Side-chain changes in a minibinder against an NlpC/P60 protein

The target was an NlpC/P60 domain-containing protein from Flavobacteriales.

Target sequence: MRKIVLYTLLIFFITSCSSSKKVVSSSTKNTEISVADKIVWTAVTYKGTPYKYGGTTKKGMDCSGLIYTSFKQRGVAIPRVSYVMAKEGFKISLNEVQRGDLLFFSTSKSRRGINHVGLITSVDGEIKFIHATTSKGVKISSLSENYWKNAFVRAKRVL

Starting binder sequence: QMEEEFKKMSPEERKVMVGMAYDGVGDYEFEKRHGIKVRPDFEKDLREIVKILAKYGIDPDLVKHGEKLFAQ

Structure prediction before any mutation:
């Protein structure tokens, strides 16, 4: 955006822009609906979708298929496979994660490496994430659960 | 039907298929290890994928891992 247009909008609103206007923030915790919020909302609409190998639809999804589809519906490209997704963006510590960040897991004990992914939905009190599970389909889980805490590898911000 | 689709895949598409199988085998192991009942339709699909990889000599370590899990 040009400076002149931005300054004209600020002058028009005097000195303080409230979050109710069309001022675009680059922050993901901004005053307007962010791309991250739209992606998380999209992913939440898939709750209850059964797990399906290679799936990307309401008929069935695998772990990276949920993330891939939710990003794609909001016009954001991301790789299809979880360990390739994990190479995108930058590493974020767990005390700095936010809604829209990705969590990567290794769910195999005998084969090390990232093979599972979830999308953070909330950090209020605990880190909650949406992901596709083989038994329950698409659901929200918590990183405070021993299953997921012990499988956790790294968090990434790709938005 | 899966094998018919596999035969039509480019080398790049086959890499993606293998990556998704890697994810699925790991998640299958996870749920079995934690006493969670694996869905029969998912297990059927996963067994078929591993069988295809075995037939075409693709990723023998993943095949061995999957076959070991299915025997439990």
């Amino acid at each position: 955006m040009r400076k002149i247009v931005l300054y004209t909008l600020l002058i028009f609103f005097i000195t303080s822009c409230s979050s109710s206007k069309k001022v675009v923030s680059s922050s993901t915790k901004n005053t307007e609906i962010s791309v991250a919020d739209k992606i998380v909302w999209t992913a939440v609409t898939y709750k209850g979708t059964p797990y399906k190998y290679g799936g990307t639809t309401k008929k069935g999804m695998d772990c990276s298929g949920l993330i891939y589809t939710s990003f794609k519906q909001r016009g954001v490209a991301i790789p299809r496979v979880s360990y390739v997704m994990a190479k995108e963006g930058f590493k974020i510590s767990l005390n700095e994660v936010q809604r829209g960040d990705l969590l990567f897991f290794s769910t195999s004990k005998s084969r090390r490496g990232i093979n599972h992914v979830g999308l953070i939905t909330s950090v209020d009190g605990e880190i909650k994430f949406i992901h596709a599970t083989t038994s329950k389909g698409v659901k929200i889980s918590s990183l405070s659960e021993n299953y997921w805490k012990n499988a956790f590898v790294r968090a990434k911000r790709v938005l | 039907q899966m094998e018919e689709e596999f035969k039509k895949m480019s080398p790049e598409e086959r890499k993606v298929m293998v990556g998704m199988a890697y994810d699925g085998v790991g998640d299958y192991e996870f749920e079995k290890r934690h006493g969670i009942k694996v869905r029969p339709d998912f297990e059927k699909d996963l067994r078929e994928i591993v069988k295809i990889l075995a037939k075409y000599g693709i990723d023998p370590d993943l095949v061995k891992h999957g076959e070991k899990l299915f025997a439990q």

All structures and effects on binding described here were computed, not measured.

Round 1 changed the binder's Ile49 to Tyr, and predicted affinity decreased sharply. Ile49, in helix 3, had rested against the target's Tyr53. The mutant could not be placed reliably on the target, so there were no new contacts to explain the loss. The starting design remained the running best, the basis for each round until a variant outranked it.

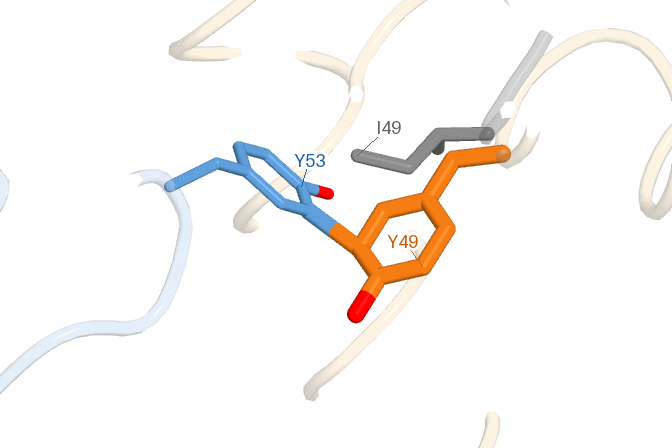
Ile49 to Tyr near the target's Tyr53, with the old side chain gray, the new one orange and the target blue. Each close-up shows one of several predicted models, with close polar atoms joined by dashes; the description keeps to bonds found in a majority of the models.

Round 2 combined Met20 to Ser, Asp23 to Asn, Arg39 to Leu and Asp59 to Ser, for a large predicted loss. Met20, in helix 2, had lain across the target's Tyr53, Gly54 and Arg80, whereas the small serine hydrogen-bonded to target Asp62. Asn23 kept the old contacts and Leu39 added some with target Thr134, but binder Asp45 lost its salt bridge to target Lys52. Uncovering the methionine's patch may have contributed.

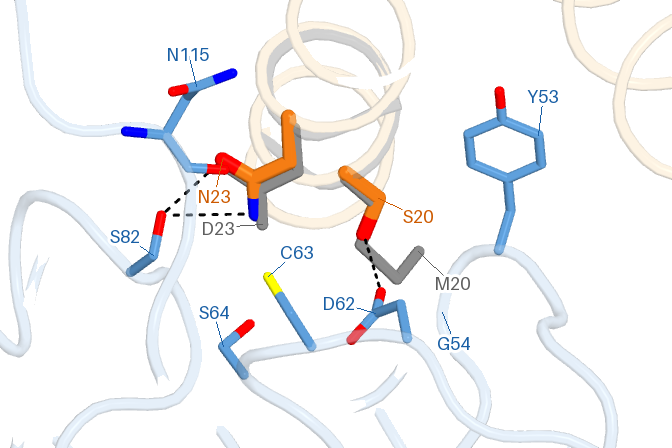
Asp23 to Asn and Met20 to Ser near target Tyr53, Asp62, Ser82 and Asn115, with the old binder laid onto the new pose.

In round 3, Glu29 to Gln, Arg33 to Tyr, Phe42 to Met and Asp59 to Met sent computed binding far down. Glu29 and Arg33 had hydrogen-bonded to the target backbone at Lys109 and Thr107, respectively, and neither replacement did. Binder Asp27 also lost its bonds to Thr107, while Met42 kept the phenylalanine's partners. A looser hold on this target loop was a plausible cause.

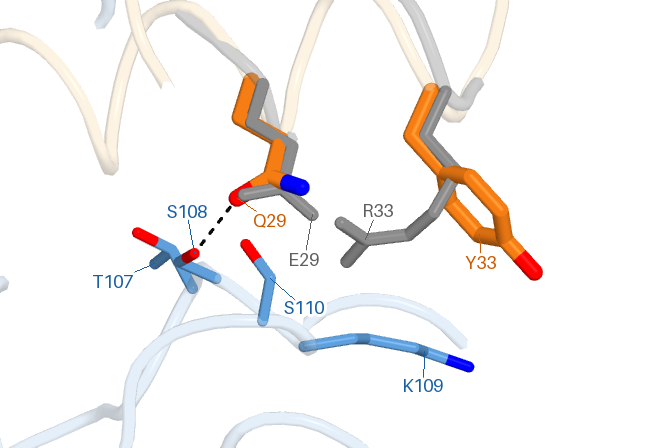
Glu29 to Gln and Arg33 to Tyr beside target Thr107, Ser108, Lys109 and Ser110.

Asp59 to Asn, alone in round 4, was predicted to be harmful. This binder loop residue had only grazed the target's Arg111. Asparagine made no lasting contact, and binder Leu62 also parted from Arg111. Since the two side chains are similar in size, the loss suggested that the negative charge had helped attract the arginine.

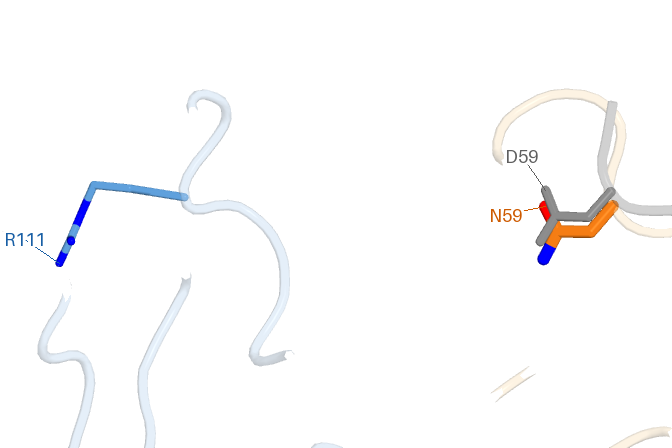
Asp59 to Asn with the target's Arg111.

Round 5 changed Tyr22 to Gln and gave a large predicted loss. The tyrosine, in helix 2, had leaned on the target's Arg111 and Asn115 and hydrogen-bonded to the backbone of its Arg112. Glutamine merely brushed this region, probably because a flexible polar side chain offered a poorer surface for packing.

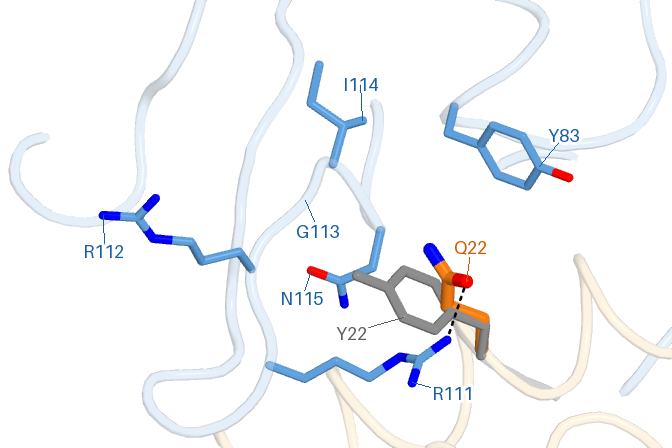
Tyr22 to Gln among target Tyr83, Arg111, Arg112 and Asn115.

Round 6 changed Asp23 to Glu, and predicted affinity increased greatly. The aspartate, in helix 2, had touched the target's Cys63 and Asn115 and hydrogen-bonded to its Ser82. Glutamate kept these partners and added hydrogen bonds to target Ser64 and the Ser82 backbone. Its extra methylene apparently carried the carboxylate within reach of more donors, outweighing the like charge of nearby target Asp62. The Glu23 variant became the running best.

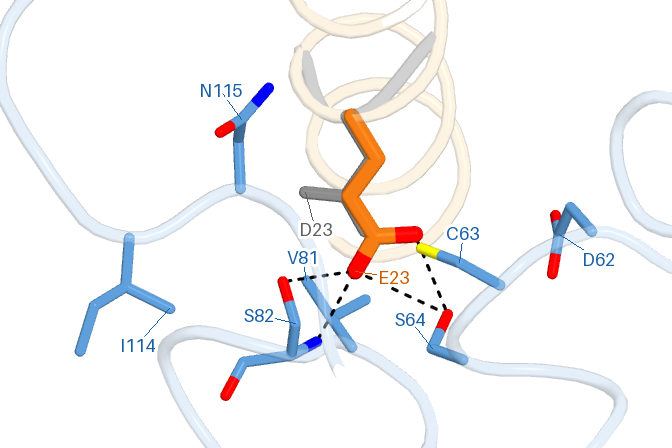
Asp23 to Glu among target Asp62, Cys63, Ser64, Ser82 and Asn115.

With Met20 to Arg in round 7, computed binding went down steeply. Arginine still covered the target's Tyr53, Gly54 and Arg80, but it put a positive charge beside Arg80, where methionine had been neutral. The patch seemed to suit a nonpolar side chain, and repulsion probably added to the cost.

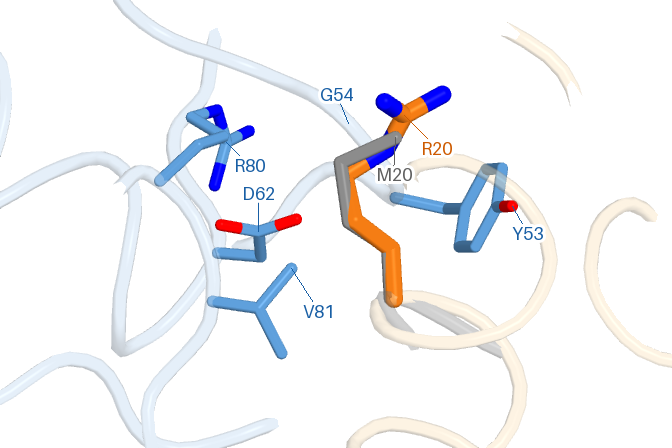
Met20 to Arg beside target Tyr53, Gly54 and Arg80.

Round 8 brought together Gly19 to Met, Phe30 to Leu, Glu31 to Asp and His34 to Tyr, a set predicted to be very harmful. Met19 reached the target's Val81 and Val84, but binder Val16 and Met20 both lost touch with target Arg80. Leu30 kept the phenylalanine's contacts with target Thr107, Tyr147 and Trp148, though not Ala151. Asp31 exchanged target Ser135 for Tyr147, and Tyr34 added a bond to target Asn150. No single mutation could be blamed.

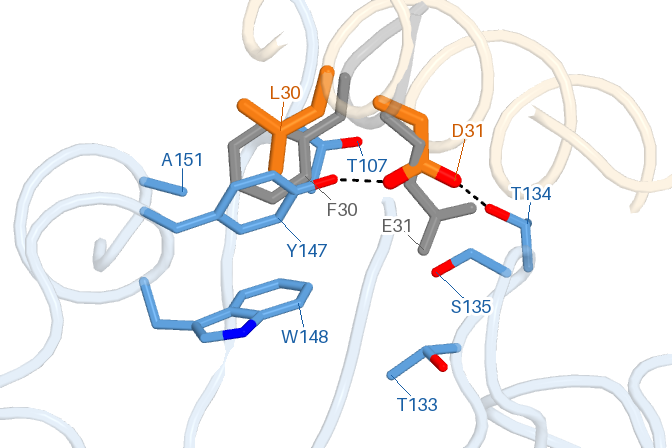
Phe30 to Leu and Glu31 to Asp near target Thr107, Thr134, Ser135, Tyr147 and Trp148.

Glu29 to Gln, Phe30 to Asn, Asp45 to Ile and Ile49 to Phe, in round 9, produced a large predicted loss. Gln29 lacked the glutamate's hydrogen bonds to target Ser108, Lys109 and Ser110, and Asn30 no longer reached target Trp148 or Ala151. Ile45 gave up the salt bridge to target Lys52 and joined Phe49 against target Tyr53. Any of these lost interactions could have mattered.

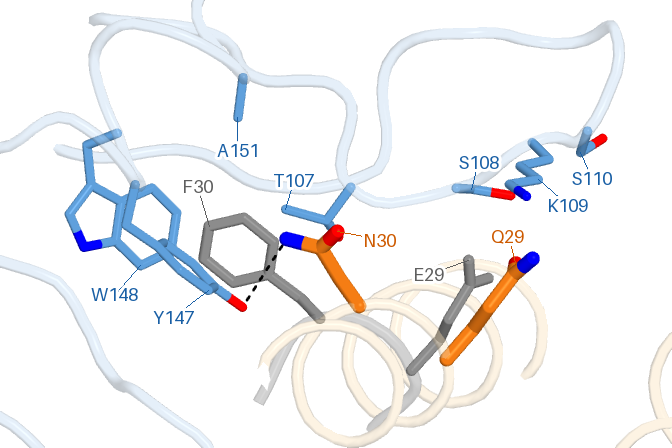
Phe30 to Asn and Glu29 to Gln near target Ser108, Lys109, Tyr147 and Trp148.

Round 10 tried Val16 to Ile, Glu23 to Ser, Phe30 to His and Asp61 to Glu, and predicted affinity decreased greatly. No dependable bound arrangement emerged, so the cause stayed uncertain. Serine was probably too short to reproduce the glutamate's bonds to target Ser64 and Ser82, but it was not tested alone.

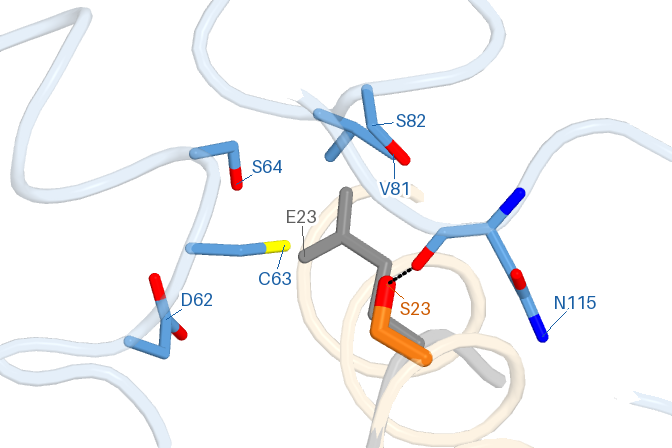
Glu23 to Ser with target Cys63, Ser64, Ser82 and Asn115.

Tyr22 to Val, in round 11, was predicted to be harmless, ranking about level with the running best. Valine stayed against the target's Tyr83 and Arg111 while giving up Asn115 and the bond to the Arg112 backbone. Set beside the glutamine result, this suggested that nonpolar contact mattered more here than the ring or its hydroxyl. The running best kept Tyr22.

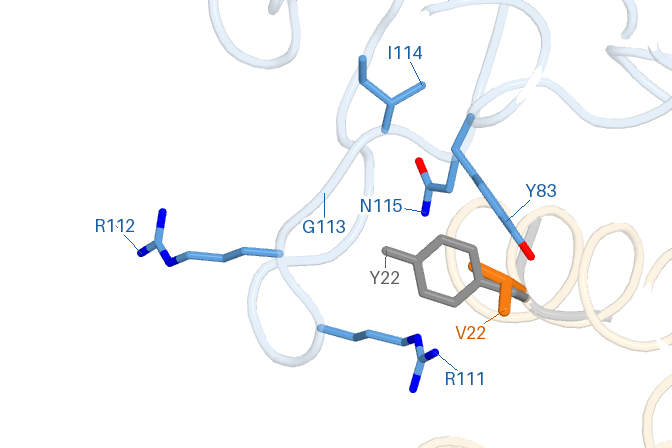
Tyr22 to Val among target Tyr83, Arg111, Arg112 and Asn115.

Round 12 made Glu31 to Asp alone and gave a predicted gain. The glutamate, in helix 2, had touched and hydrogen-bonded to the target's Thr134 and Ser135, whereas aspartate kept just a bond to Thr134. The contacts did not explain the gain, although a shorter side chain may lose less freedom on binding. Asp31 joined Glu23 in the running best. It had also been in round 8's losing set, a reminder that a group's result need not apply to each member.

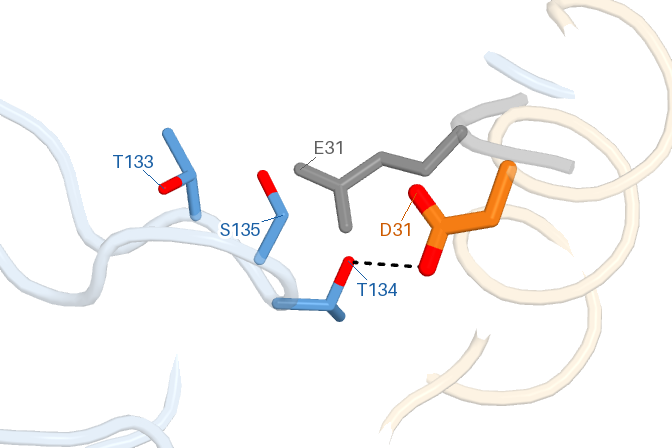
Glu31 to Asp beside target Thr133, Thr134 and Ser135.

In round 13, Met17 to Phe drove computed binding far down. This helix 2 position kept its backbone hydrogen bond to the target's Tyr53, and the new ring also lay against that tyrosine. Binder Glu23 lost a backbone bond to target Asn115, but the contacts offered no clear reason for so large a drop.

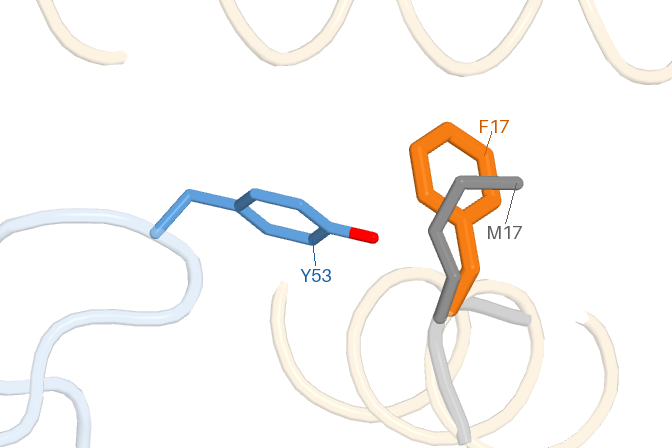
Met17 to Phe beside the target's Tyr53.

Met20 to His, in round 14, was predicted to be strongly harmful. Histidine retained the contacts with target Tyr53, Gly54 and Arg80 and even hydrogen-bonded to Arg80. A rigid polar ring probably fitted this surface less well than flexible, nonpolar methionine, despite the added bond.

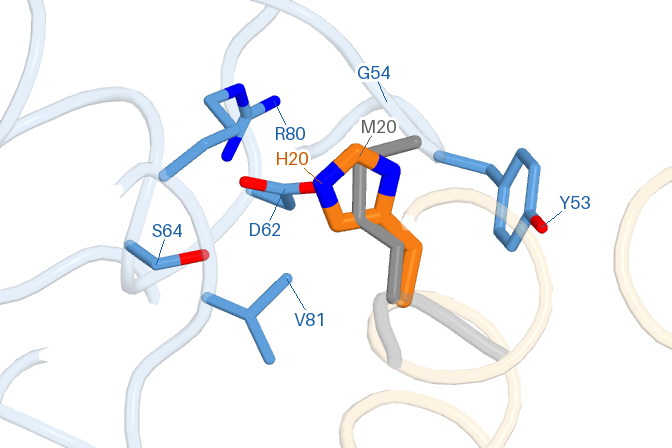
Met20 to His beside target Tyr53, Gly54 and Arg80.

Round 15 combined Glu29 to Asp, Ile36 to Tyr, Ile49 to Phe and Leu62 to Asp, and predicted affinity decreased sharply. The shorter Asp29 lost the hydrogen bonds to target Ser108, Lys109 and Ser110, suggesting that this loop needed reach as well as charge. Tyr36 gained contact with target Tyr147 and Phe49 stayed on target Tyr53, but the binder's new Asp62 found no stable partner, and its Asp45 lost the salt bridge to target Lys52.

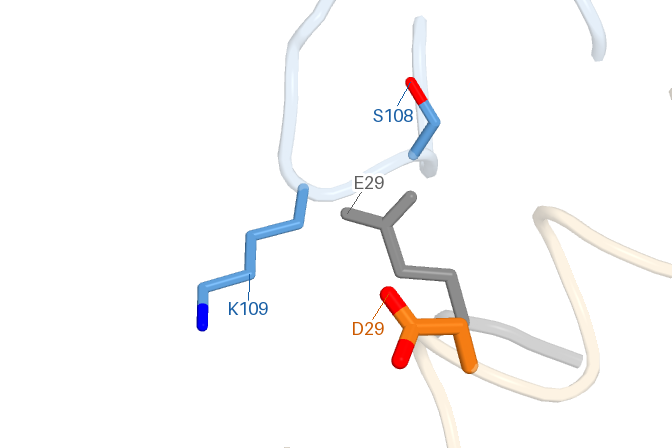
Glu29 to Asp near target Ser108 and Lys109, with the old binder laid onto the new pose.

Round 16 changed Met20 to Glu, for a large predicted loss. Glutamate did not pair with the target's Arg80. It left the methionine's patch, settling against target Tyr51 and Thr134 and hydrogen-bonding to target His116. As with the other replacements here, losing a well-fitted nonpolar contact seemed the likeliest cost.

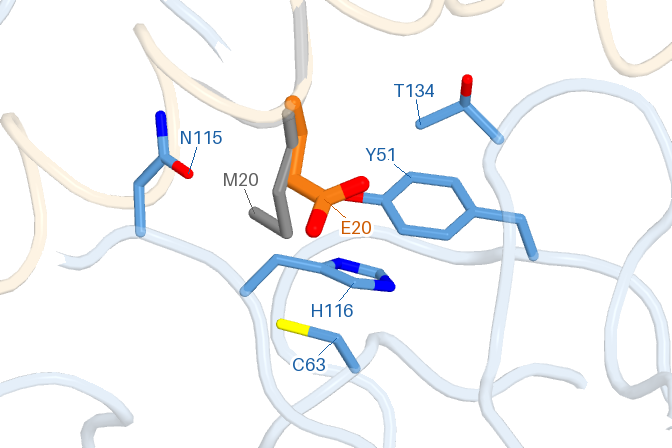
Met20 to Glu near target Tyr51, His116 and Thr134, with the old binder laid onto the new pose.

After Phe30 to Gln, Asp31 to Gln, His34 to Phe and Ile49 to Val in round 17, computed binding went down heavily. Gln30 lost contact with target Trp148, and Gln31 traded its bond with target Thr134 for bonds to Ser135 and Tyr147. Phe34 and Val49 kept their predecessors' partners, so the glutamines were the likelier causes, though neither was isolated.

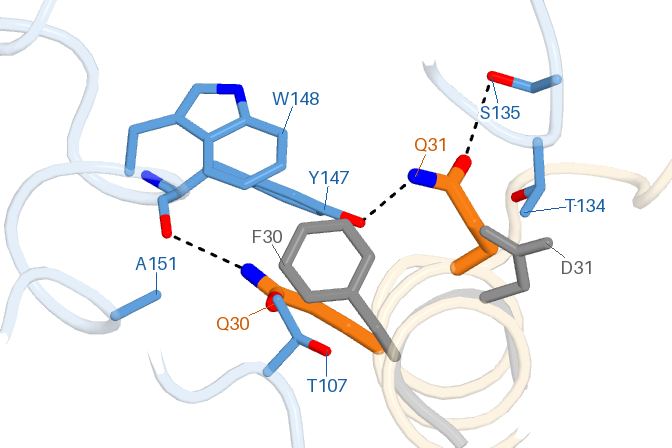
Phe30 to Gln and Asp31 to Gln near target Thr134, Ser135, Tyr147 and Trp148.

Phe30 to Asp, alone in round 18, was predicted to be very harmful. The phenyl ring had nestled against the target's Thr107, Tyr147 and Trp148. Aspartate hydrogen-bonded to Tyr147 but did not reach Trp148. A small charged group was presumably a poor match for this aromatic surface, consistent with the losses in every set that replaced Phe30.

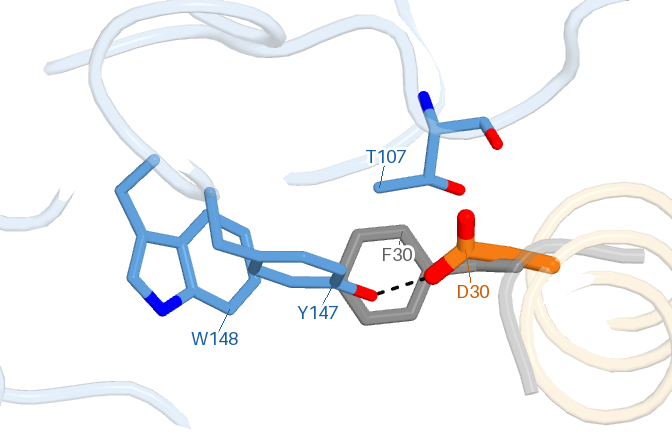
Phe30 to Asp beside target Thr107, Tyr147 and Trp148.

Round 19 combined Met17 to Phe, Tyr22 to Val, Phe42 to Val and Ile49 to Val, and predicted affinity increased. Phe17 added contact with target Tyr53, which Val49 still touched. Val22 sat against target Tyr83 and Arg111, and Val42 kept target Tyr51 and Thr134. Phe17 alone had been a large predicted loss, so the smaller helix 3 residues may have made room for it, though no variant tested this. Binder Glu23 again lost its backbone bond to target Asn115, making that bond a weak explanation for round 13. All four mutations were carried forward.

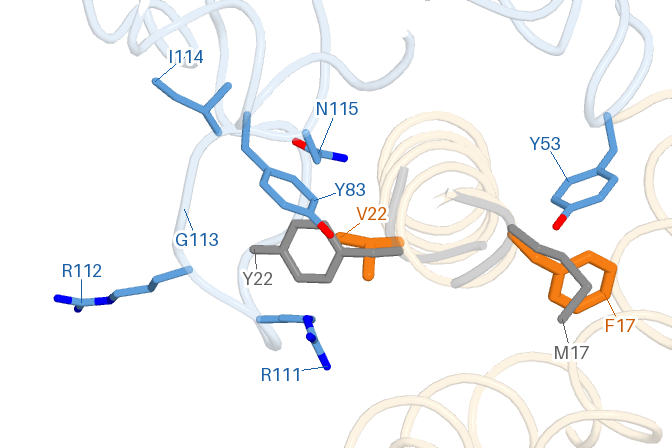
Tyr22 to Val and Met17 to Phe near target Tyr53, Tyr83, Arg111 and Asn115.

The round 19 design was the best overall, with predicted binding far above that of the start. It differed by carrying Phe17, Val22, Glu23, Asp31, Val42 and Val49.

Final binder sequence: QMEEEFKKMSPEERKVFVGMAVEGVGDYEFDKRHGIKVRPDVEKDLREVVKILAKYGIDPDLVKHGEKLFAQ

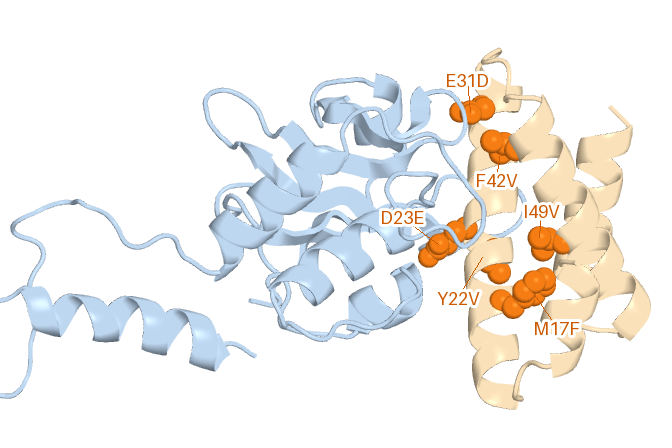
The whole final complex, with the target pale blue, the binder pale orange and the side chains that differ from the start as orange spheres.

The predictions favored an interface carried mainly by the binder's helix 2. Single mutations gave the clearest support to flexible, nonpolar Met20 against target Tyr53, Gly54 and Arg80, long acidic Glu23 reaching target Ser64 and Ser82, and Phe30 against target Tyr147 and Trp148. They also favored the shorter acid at binder position 31, beside target Thr134, and an acid at position 59, near target Arg111. Position 22 accepted either tyrosine or valine.

Combined mutations gave weaker support for keeping binder Glu29 and Arg33 on the target loop from Thr107 to Ser110, and binder Asp45 opposite target Lys52. Valines served at binder positions 42 and 49 within the set that included Phe17. The predictions argued against polar or charged replacements at binder positions 20 and 30, glutamine at 22, tyrosine at 49, and phenylalanine at 17 on its own. Extra hydrogen bonds did not make up for giving away a well-fitted nonpolar side chain.